# Editing a minibinder against a DnaJ domain-containing protein

The surface this binder covers spans two regions of a DnaJ domain-containing protein from Thermosynechococcus. One consists of helices and a histidine-bearing loop near the start of the chain. The other, much later in the sequence, is a helical face where arginines border a nonpolar patch. The binder has 63 residues and three helices. All structures and outcomes here are computed by a model, and none has been measured.

Target sequence: MTEHRLIESYRRLGLSIGASLEEIKTAYRQLARQYHPDINPEVHQDQFVAVHEAYRYLLEHWQDTDNGDVAKDTSTPAVSVTVKRNHGSPLTPEQEQLKRQARKQWQLFLAEERFPRAIALLENLERQLPADEEVFAWQAETYYQWAVKLIDQRKSSSARTYLKKALRLDPHNQRLWREINRQFARLEQRSL

Starting binder, the first lead: SVRRRVERAARSIYEILSALMGGSSRADLIRAVSEALADYIEENVSEEEKVLAYRIALELGLS

A model of the two together, with the target as the first chain:
Amino acid sequence: MTEHRLIESYRRLGLSIGASLEEIKTAYRQLARQYHPDINPEVHQDQFVAVHEAYRYLLEHWQDTDNGDVAKDTSTPAVSVTVKRNHGSPLTPEQEQLKRQARKQWQLFLAEERFPRAIALLENLERQLPADEEVFAWQAETYYQWAVKLIDQRKSSSARTYLKKALRLDPHNQRLWREINRQFARLEQRSL
Amino acid sequence: SVRRRVERAARSIYEILSALMGGSSRADLIRAVSEALADYIEENVSEEEKVLAYRIALELGLS
């Protein structure tokens, strides 16, 4: 019984047995989008309920055999928990929790190369905190990585814009400054 | 406008998923809507407007 339901749940989402957790989430999101009223207004509610139940079943019974999503387990050793803060206003406990949650989400977006979404997240965080140099540094790192991807895609004009944004956001970071100059040199060699 | 497109897509996705995901927790519904809206943005919004699109999604509680 459990094996039949598990197999049927995978088939309902259009997946092979053993699909990763990310594949399960992606398949569900695509099916949910497919039911958008502008795209397919004739979808019967029973069909979608079955897809949703398959998704929930897979999430609850998915075996953690895929190490892709947990490859960056950032469970902090006690020694590395010490965090130095700049002199802005002290954060309230609620602001500290918000920042910790946003950092985790930011790191996931960065690993997935979801740069516009990461920037929007950080801008929203910045608006909810007193001026926080660490959040500006996260924005600079995000723009830097975005620029590197754009250079690899030969989108040089956009890449230059984002390298300049990174410099303005974290101007005293010597390592970042050297990396950005290397990227400007790459762009100049291609222009010739 | 990007705002109208994102708001319309979010509302449509939310209406469909809320009707079809009855019995799911609100948190699960919001996560599903947020990821579906992100897929819409990646496929339908120009690169130059994506940060603005995600900013609007955050204002709606969907990113």
């Amino acid at each position: 019984m459990t094996e039949h339901r598990l197999i049927e749940s995978y088939r309902r989402l259009g997946l092979s047995i053993g699909a990763s957790l990310e594949e399960i989430k992606t398949a569900y999101r695509q099916l949910a989008r497919q039911y958008h009223p502008d795209i397919n207004p004739e979808v019967h509610q029973d069909q979608f309920v079955a897809v949703h139940e398959a998704y929930r079943y897979l999430l609850e019974h998915w075996q953690d055999t895929d190490n892709g999503d947990v490859a960056k387990d950032t469970s902090t050793p006690a020694v590395s928990v010490t965090v130095k803060r700049n002199h802005g206003s002290p954060l309230t406990p609620e602001q500290e929790q918000l920042k910790r949650q946003a950092r985790k989400q930011w790191q996931l977006f960065l690993a997935e190369e979801r740069f516009p979404r990461a920037i929007a997240l950080l801008e929203n965080l910045e608006r909810q905190l007193p001026a926080d140099e660490e959040v500006f540094a996260w924005q600079a790192e995000t723009y830097y990585q975005w620029a590197v991807k754009l250079i690899d895609q030969r989108k040089s004009s956009s890449a230059r814009t984002y390298l300049k944004k990174a410099l303005r956001l974290d101007p005293h970071n010597q390592r970042l400054w050297r990396e950005i100059n290397r990227q400007f040199a790459r762009l100049e060699q291609r222009s010739l | 406008s990007v705002r109208r497109r994102v708001e319309r897509a979010a509302r449509s996705i939310y209406e469909i998923l809320s009707a079809l995901m009855g019995g799911s927790s609100r948190a699960d519904l919001i996560r599903a809507v947020s990821e579906a809206l992100a897929d819409y943005i990646e496929e339908n919004v120009s690169e130059e407007e994506k940060v603005l699109a995600y900013r609007i999604a955050l204002e709606l509680g969907l990113s």

## Arg8His, Ser34Trp and Ser63Arg

Together, Arg8His, Ser34Trp and Ser63Arg are predicted to impair binding severely. In the current lead, Arg8 forms a salt bridge with target Asp38, while Ser34 grazes target Arg117 and Ser63 hydrogen-bonds to it. The mutant has no reliable placement. A lost charge pair, added bulk or repulsion from Arg117 could each contribute.

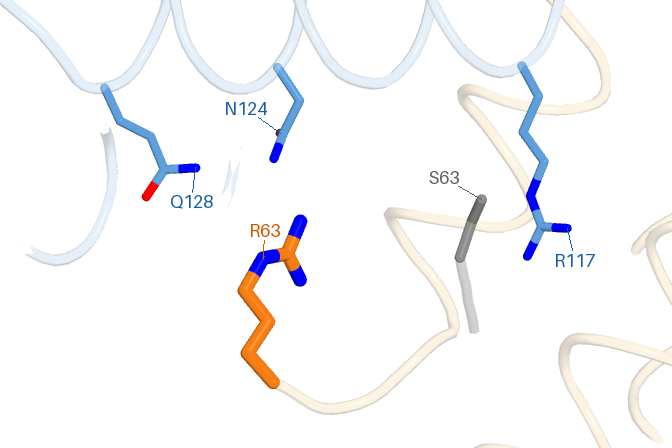
Ser63Arg overlaid on the earlier pose near target Arg117, Asn124 and Gln128, with the old side chain gray, the new orange and target residues blue. Each close-up shows one of several predicted models, with close polar atoms joined by dashes; some don't hold up in repeat predictions, and the text doesn't count them.

## Met21Ser and Glu35Arg

Met21Ser with Glu35Arg is predicted to impair binding greatly, leaving no convincing complex. The binder's Met21 has no lasting contact, but its Glu35 forms salt bridges with target Arg114 and Arg117. Charge reversal is the likelier cause, though the edits are not tested separately.

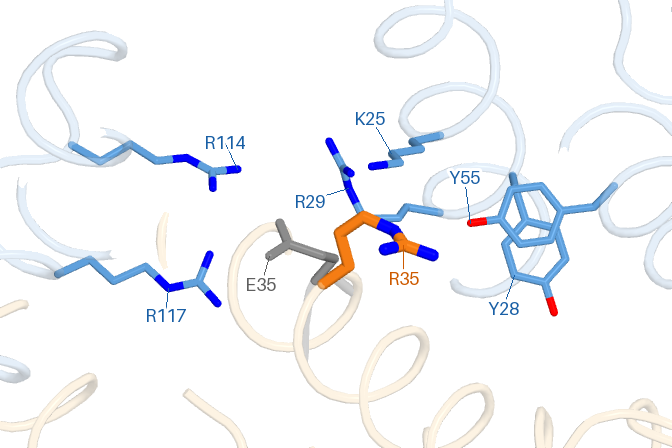
Glu35Arg overlaid on the earlier pose near target Tyr28, Arg114 and Arg117.

## Ser63Gly

Ser63Gly is predicted to improve binding, and the mutant becomes the current lead. The binder's last residue still hydrogen-bonds to target Arg117, now through its backbone. Glycine's flexibility may help the chain end meet the arginine.

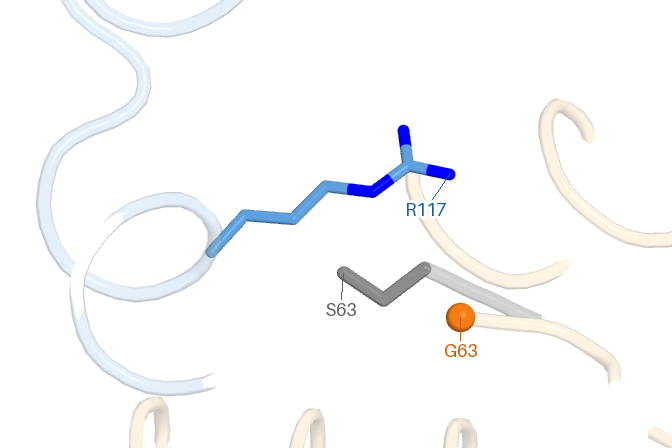
Ser63Gly beside target Arg117.

## Tyr40Leu, Lys50Arg and Val51Leu

For Tyr40Leu, Lys50Arg and Val51Leu, the prediction is sharply impaired binding. The lead's Tyr40 rests against target His36, Lys50 against Pro116, and Val51 against Pro116, Ile119 and Trp146. The model cannot place the mutant with confidence. Even conservative substitutions change shape, which may matter on a closely fitted surface.

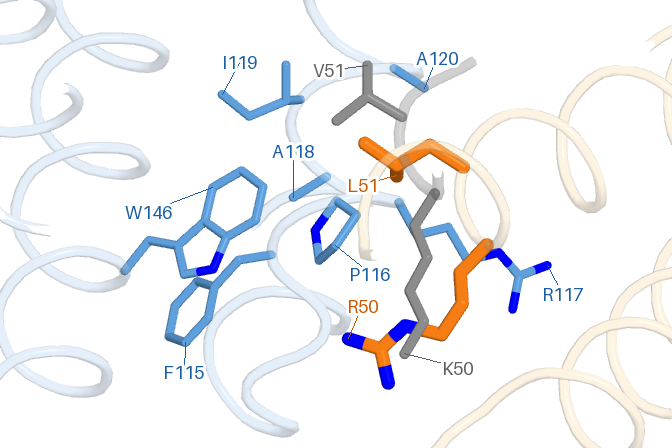
Val51Leu and Lys50Arg overlaid on the earlier pose near target Pro116, Ile119 and Trp146.

## Tyr40Met, Tyr54Trp and Leu58Trp

Combining Tyr40Met, Tyr54Trp and Leu58Trp is predicted to impair binding heavily. The binder adopts a different pose, with residue 40 leaving target His36 for target Leu58 and Leu59. Binder Trp54 keeps Arg117 but loses Pro116, while Trp58 adds Leu121 to Ala120 and Asn124. The large rings may not fit the original arrangement.

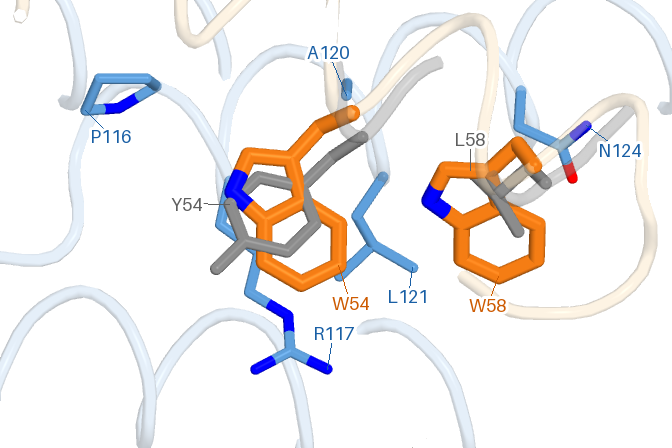
Leu58Trp and Tyr54Trp near target Pro116, Arg117 and Leu121, with the old binder overlaid on the new pose.

## Tyr54Met

Tyr54Met alone is predicted to impair binding greatly. Methionine touches target Pro116 and Arg117, as tyrosine does, but the binder's pose changes. A flat aromatic ring stacks well against proline and arginine, and a flexible chain probably cannot hold the same orientation.

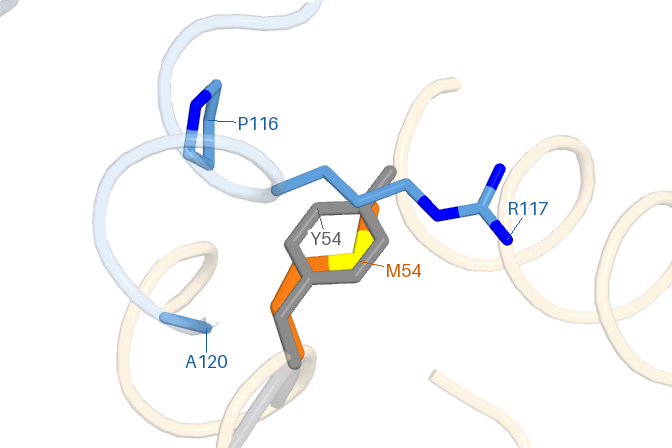
Tyr54Met near target Pro116, Arg117 and Ala120, with the old binder overlaid on the new pose.

## Ala9Phe, Glu35Met and Arg55Lys

The mutant carrying Ala9Phe, Glu35Met and Arg55Lys is predicted to have severely impaired binding, and its position is unresolved. In the lead, Ala9 brushes target Pro37, Glu35 pairs with Arg114 and Arg117, and Arg55 pairs with Glu123 while lying near the like-charged Arg127. Lysine keeps the charge that suits Glu123, whereas methionine cannot form salt bridges, but no edit is isolated.

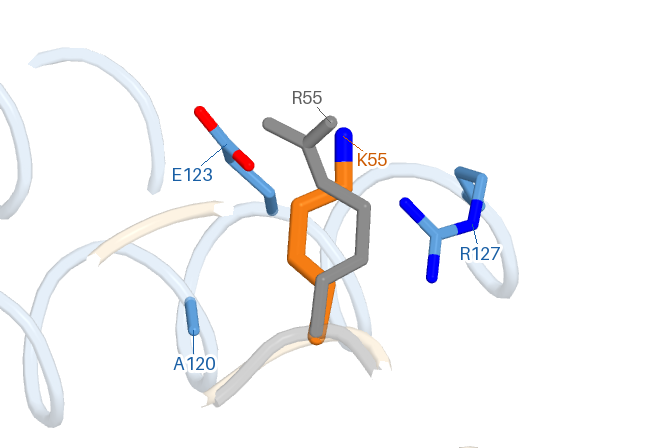
Arg55Lys overlaid on the earlier pose near target Glu123 and Arg127.

## Ser24Ala and Leu58Phe

Ser24Ala and Leu58Phe are predicted to improve binding, and both pass into the current lead. Binder position 24 has no steady contact in either form. Phe58 retains leucine's contacts with target Ala120 and Asn124 and also reaches Leu121, plausibly covering the nonpolar patch more fully. Binder Arg8 also regains its salt bridge with target Asp38, so the credit may be shared.

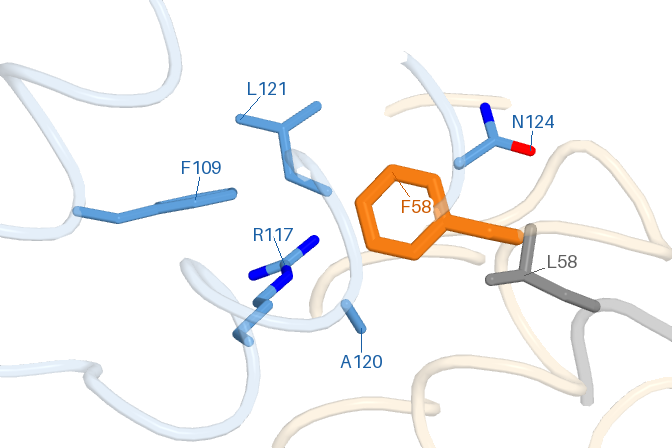
Leu58Phe among target Phe109, Ala120, Leu121 and Asn124.

## Ile16Met, Ala32Thr and Ala38Ser

Binding is predicted to improve with Ile16Met, Ala32Thr and Ala38Ser, and this mutant takes over as the current lead. Binder Ile16 lies against target Phe48, whereas Met16 only skims it and Tyr35. Residue 32 trades a faint contact with target Arg29 for one with Tyr28. Ser38 replaces alanine's packing against target Arg117 with a hydrogen bond to Arg114, a plausible but unisolated source of the gain.

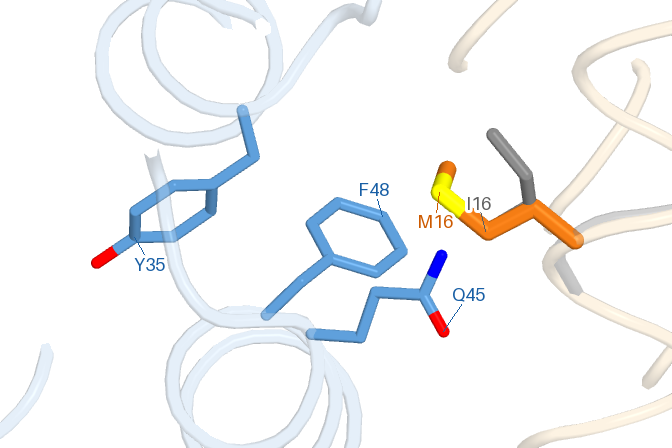
Ile16Met near target Tyr35 and Phe48, with the old binder overlaid on the new pose.

## Ile13Thr, Leu20Asp and Ser38Asp

Ile13Thr, Leu20Asp and Ser38Asp together are predicted to impair binding. Binder residue 13 turns from packing against target His36 to hydrogen bonding with it, and Asp20 brings a charge against nonpolar Val49.

The binder's new Asp38 forms salt bridges with target Arg114 and Arg117, and its Glu42 and Tyr54 also engage Arg114. However, the pose shifts, Glu35 loses its salt bridges, and Gly63 releases Arg117. The new charge pairs appear to displace existing ones.

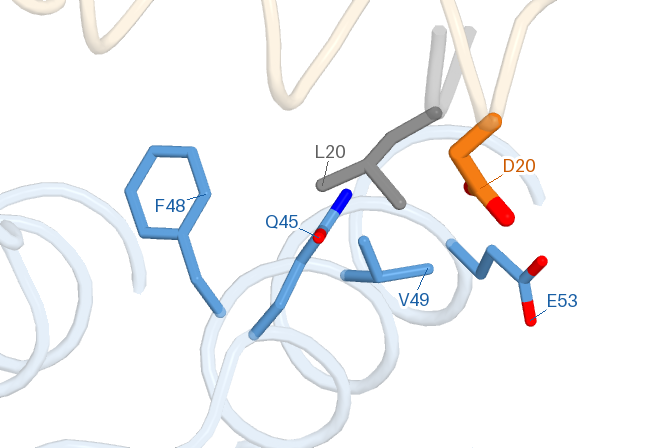
Leu20Asp near target Phe48, Val49 and Glu53.

## Ala9Tyr

Ala9Tyr is predicted to impair binding. The lead's alanine now only just reaches target His36, whereas tyrosine presses against it. The added contact does not explain the loss, although this site may favor a small side chain.

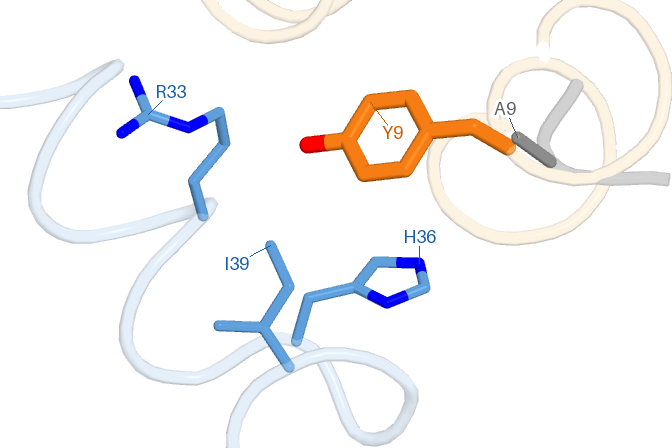
Ala9Tyr near target Arg33, His36 and Ile39.

## Ser34Gln and Lys50Glu

The model predicts that Ser34Gln with Lys50Glu impairs binding. Binder residue 34 still grazes target Arg117, residue 50 stays against Pro116, and binder Glu47 gains a salt bridge with target Lys155. These contacts leave the decline unexplained.

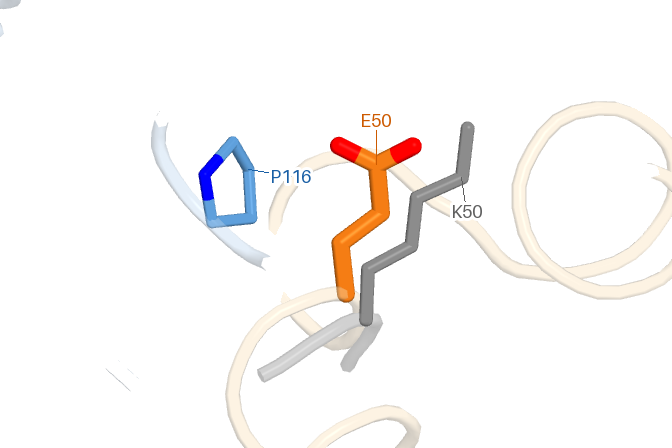
Lys50Glu beside target Pro116.

## Thr32Ser, Glu35Arg and Phe58Leu

Thr32Ser, Glu35Arg and Phe58Leu are predicted to impair binding drastically, and no dependable pose emerges. The lead's Thr32 only brushes target Tyr28, and leucine in place of Phe58 is tolerated in earlier leads despite not reaching Leu121. Suspicion therefore falls again on Arg35, which would repel target Arg114 and Arg117.

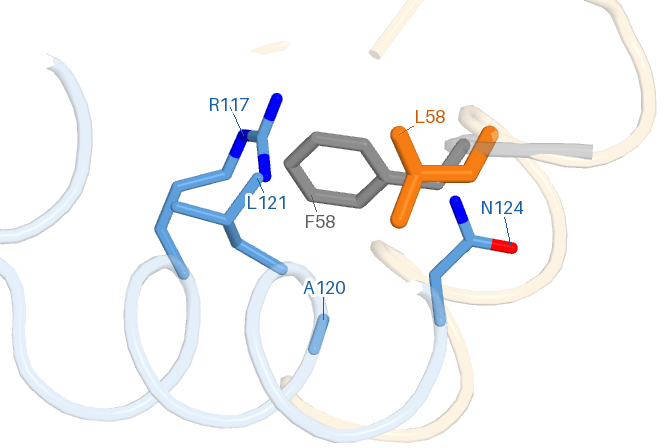
Phe58Leu near target Ala120, Leu121 and Asn124.

## Tyr54Asp

Predicted binding is greatly impaired by Tyr54Asp. Without the ring against target Pro116 and Arg117, the binder finds no well-defined position. Aspartate complements arginine's charge but offers little packing surface. As with methionine, the result suggests that tyrosine's shape matters.

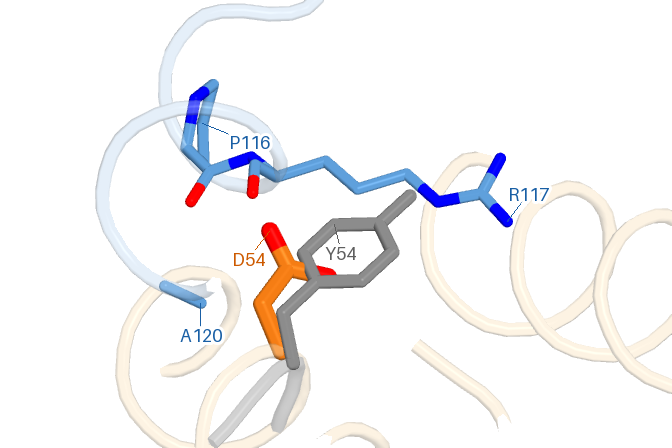
Tyr54Asp overlaid on the earlier pose near target Pro116 and Arg117.

## Ser34Pro and Asp39Asn

Pairing Ser34Pro with Asp39Asn is predicted to impair binding. Binder Asp39 lies against target Arg29 and forms a salt bridge with it, whereas neutral Asn39 has no stable partner. Pro34 keeps a light contact with target Arg117 but may strain the binder's second helix. The pose shifts, bringing Ser38 against Arg117, and either edit could be responsible.

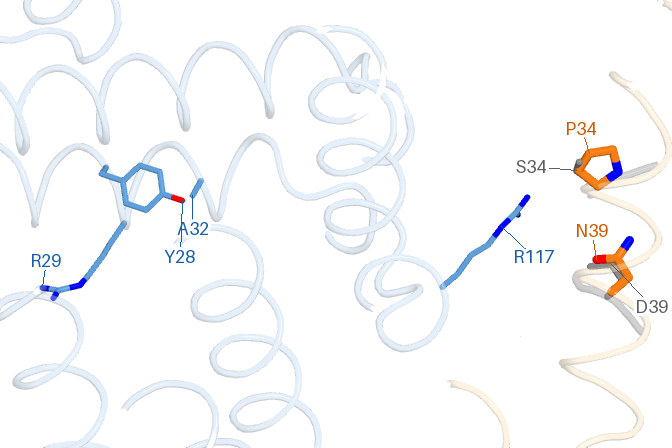
Asp39Asn and Ser34Pro near target Arg29 and Arg117.

## Glu35Pro

Glu35Pro is predicted to impair binding. The salt bridges to target Arg114 and Arg117 give way to a glancing contact with Tyr28. This single edit supports a role for the glutamate, although proline may also disturb the helix.

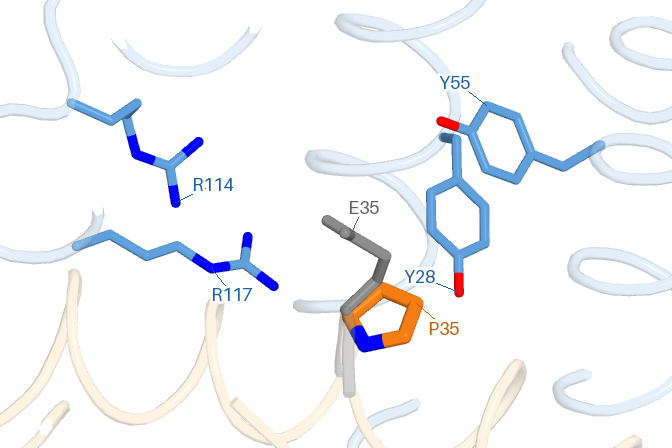
Glu35Pro near target Tyr28, Arg114 and Arg117.

## What the target asks of a binder

The best design carries Ile16Met, Ser24Ala, Ala32Thr, Ala38Ser, Leu58Phe and Ser63Gly. It is predicted to bind far better than the start, with a confidently modelled interface.

Final sequence: SVRRRVERAARSIYEMLSALMGGASRADLIRTVSEALSDYIEENVSEEEKVLAYRIAFELGLG

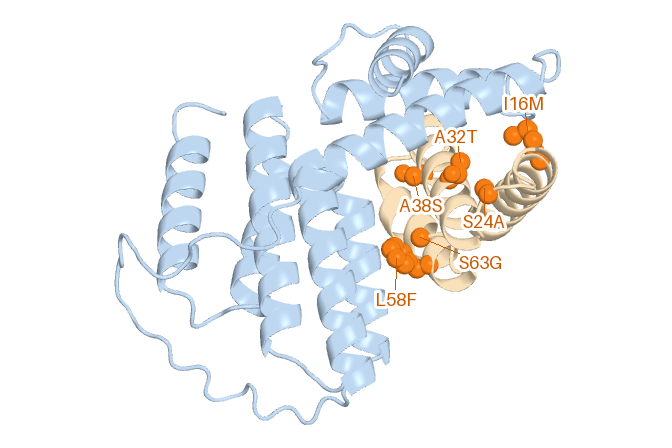
The final complex, with the target pale blue, the binder pale orange and side chains that differ from the start as orange spheres.

Around the target's arginines, the predictions favor acids at binder positions 35 and 39, facing Arg114 and Arg117, and Arg29, respectively. Serine at 38 and a terminal glycine add hydrogen bonds to Arg114 and Arg117.

On the third helix, they favor tyrosine at 54, against target Pro116 and Arg117, and phenylalanine at 58, over Ala120, Leu121 and Asn124. Binder Lys50 and Val51 also cover Pro116, and Arg55 pairs with Glu123. Elsewhere, the binder's nonpolar Ile13, Leu17, Leu20 and Met21 meet target His36, Phe48, Val49 and His52, although none is tested alone.

The predictions argue most clearly against replacing Tyr54, losing the acid at 35 or adding bulk at 9. More tentatively, they discourage prolines in the second helix, a charge against target Val49, and an extra acid that competes with Glu35.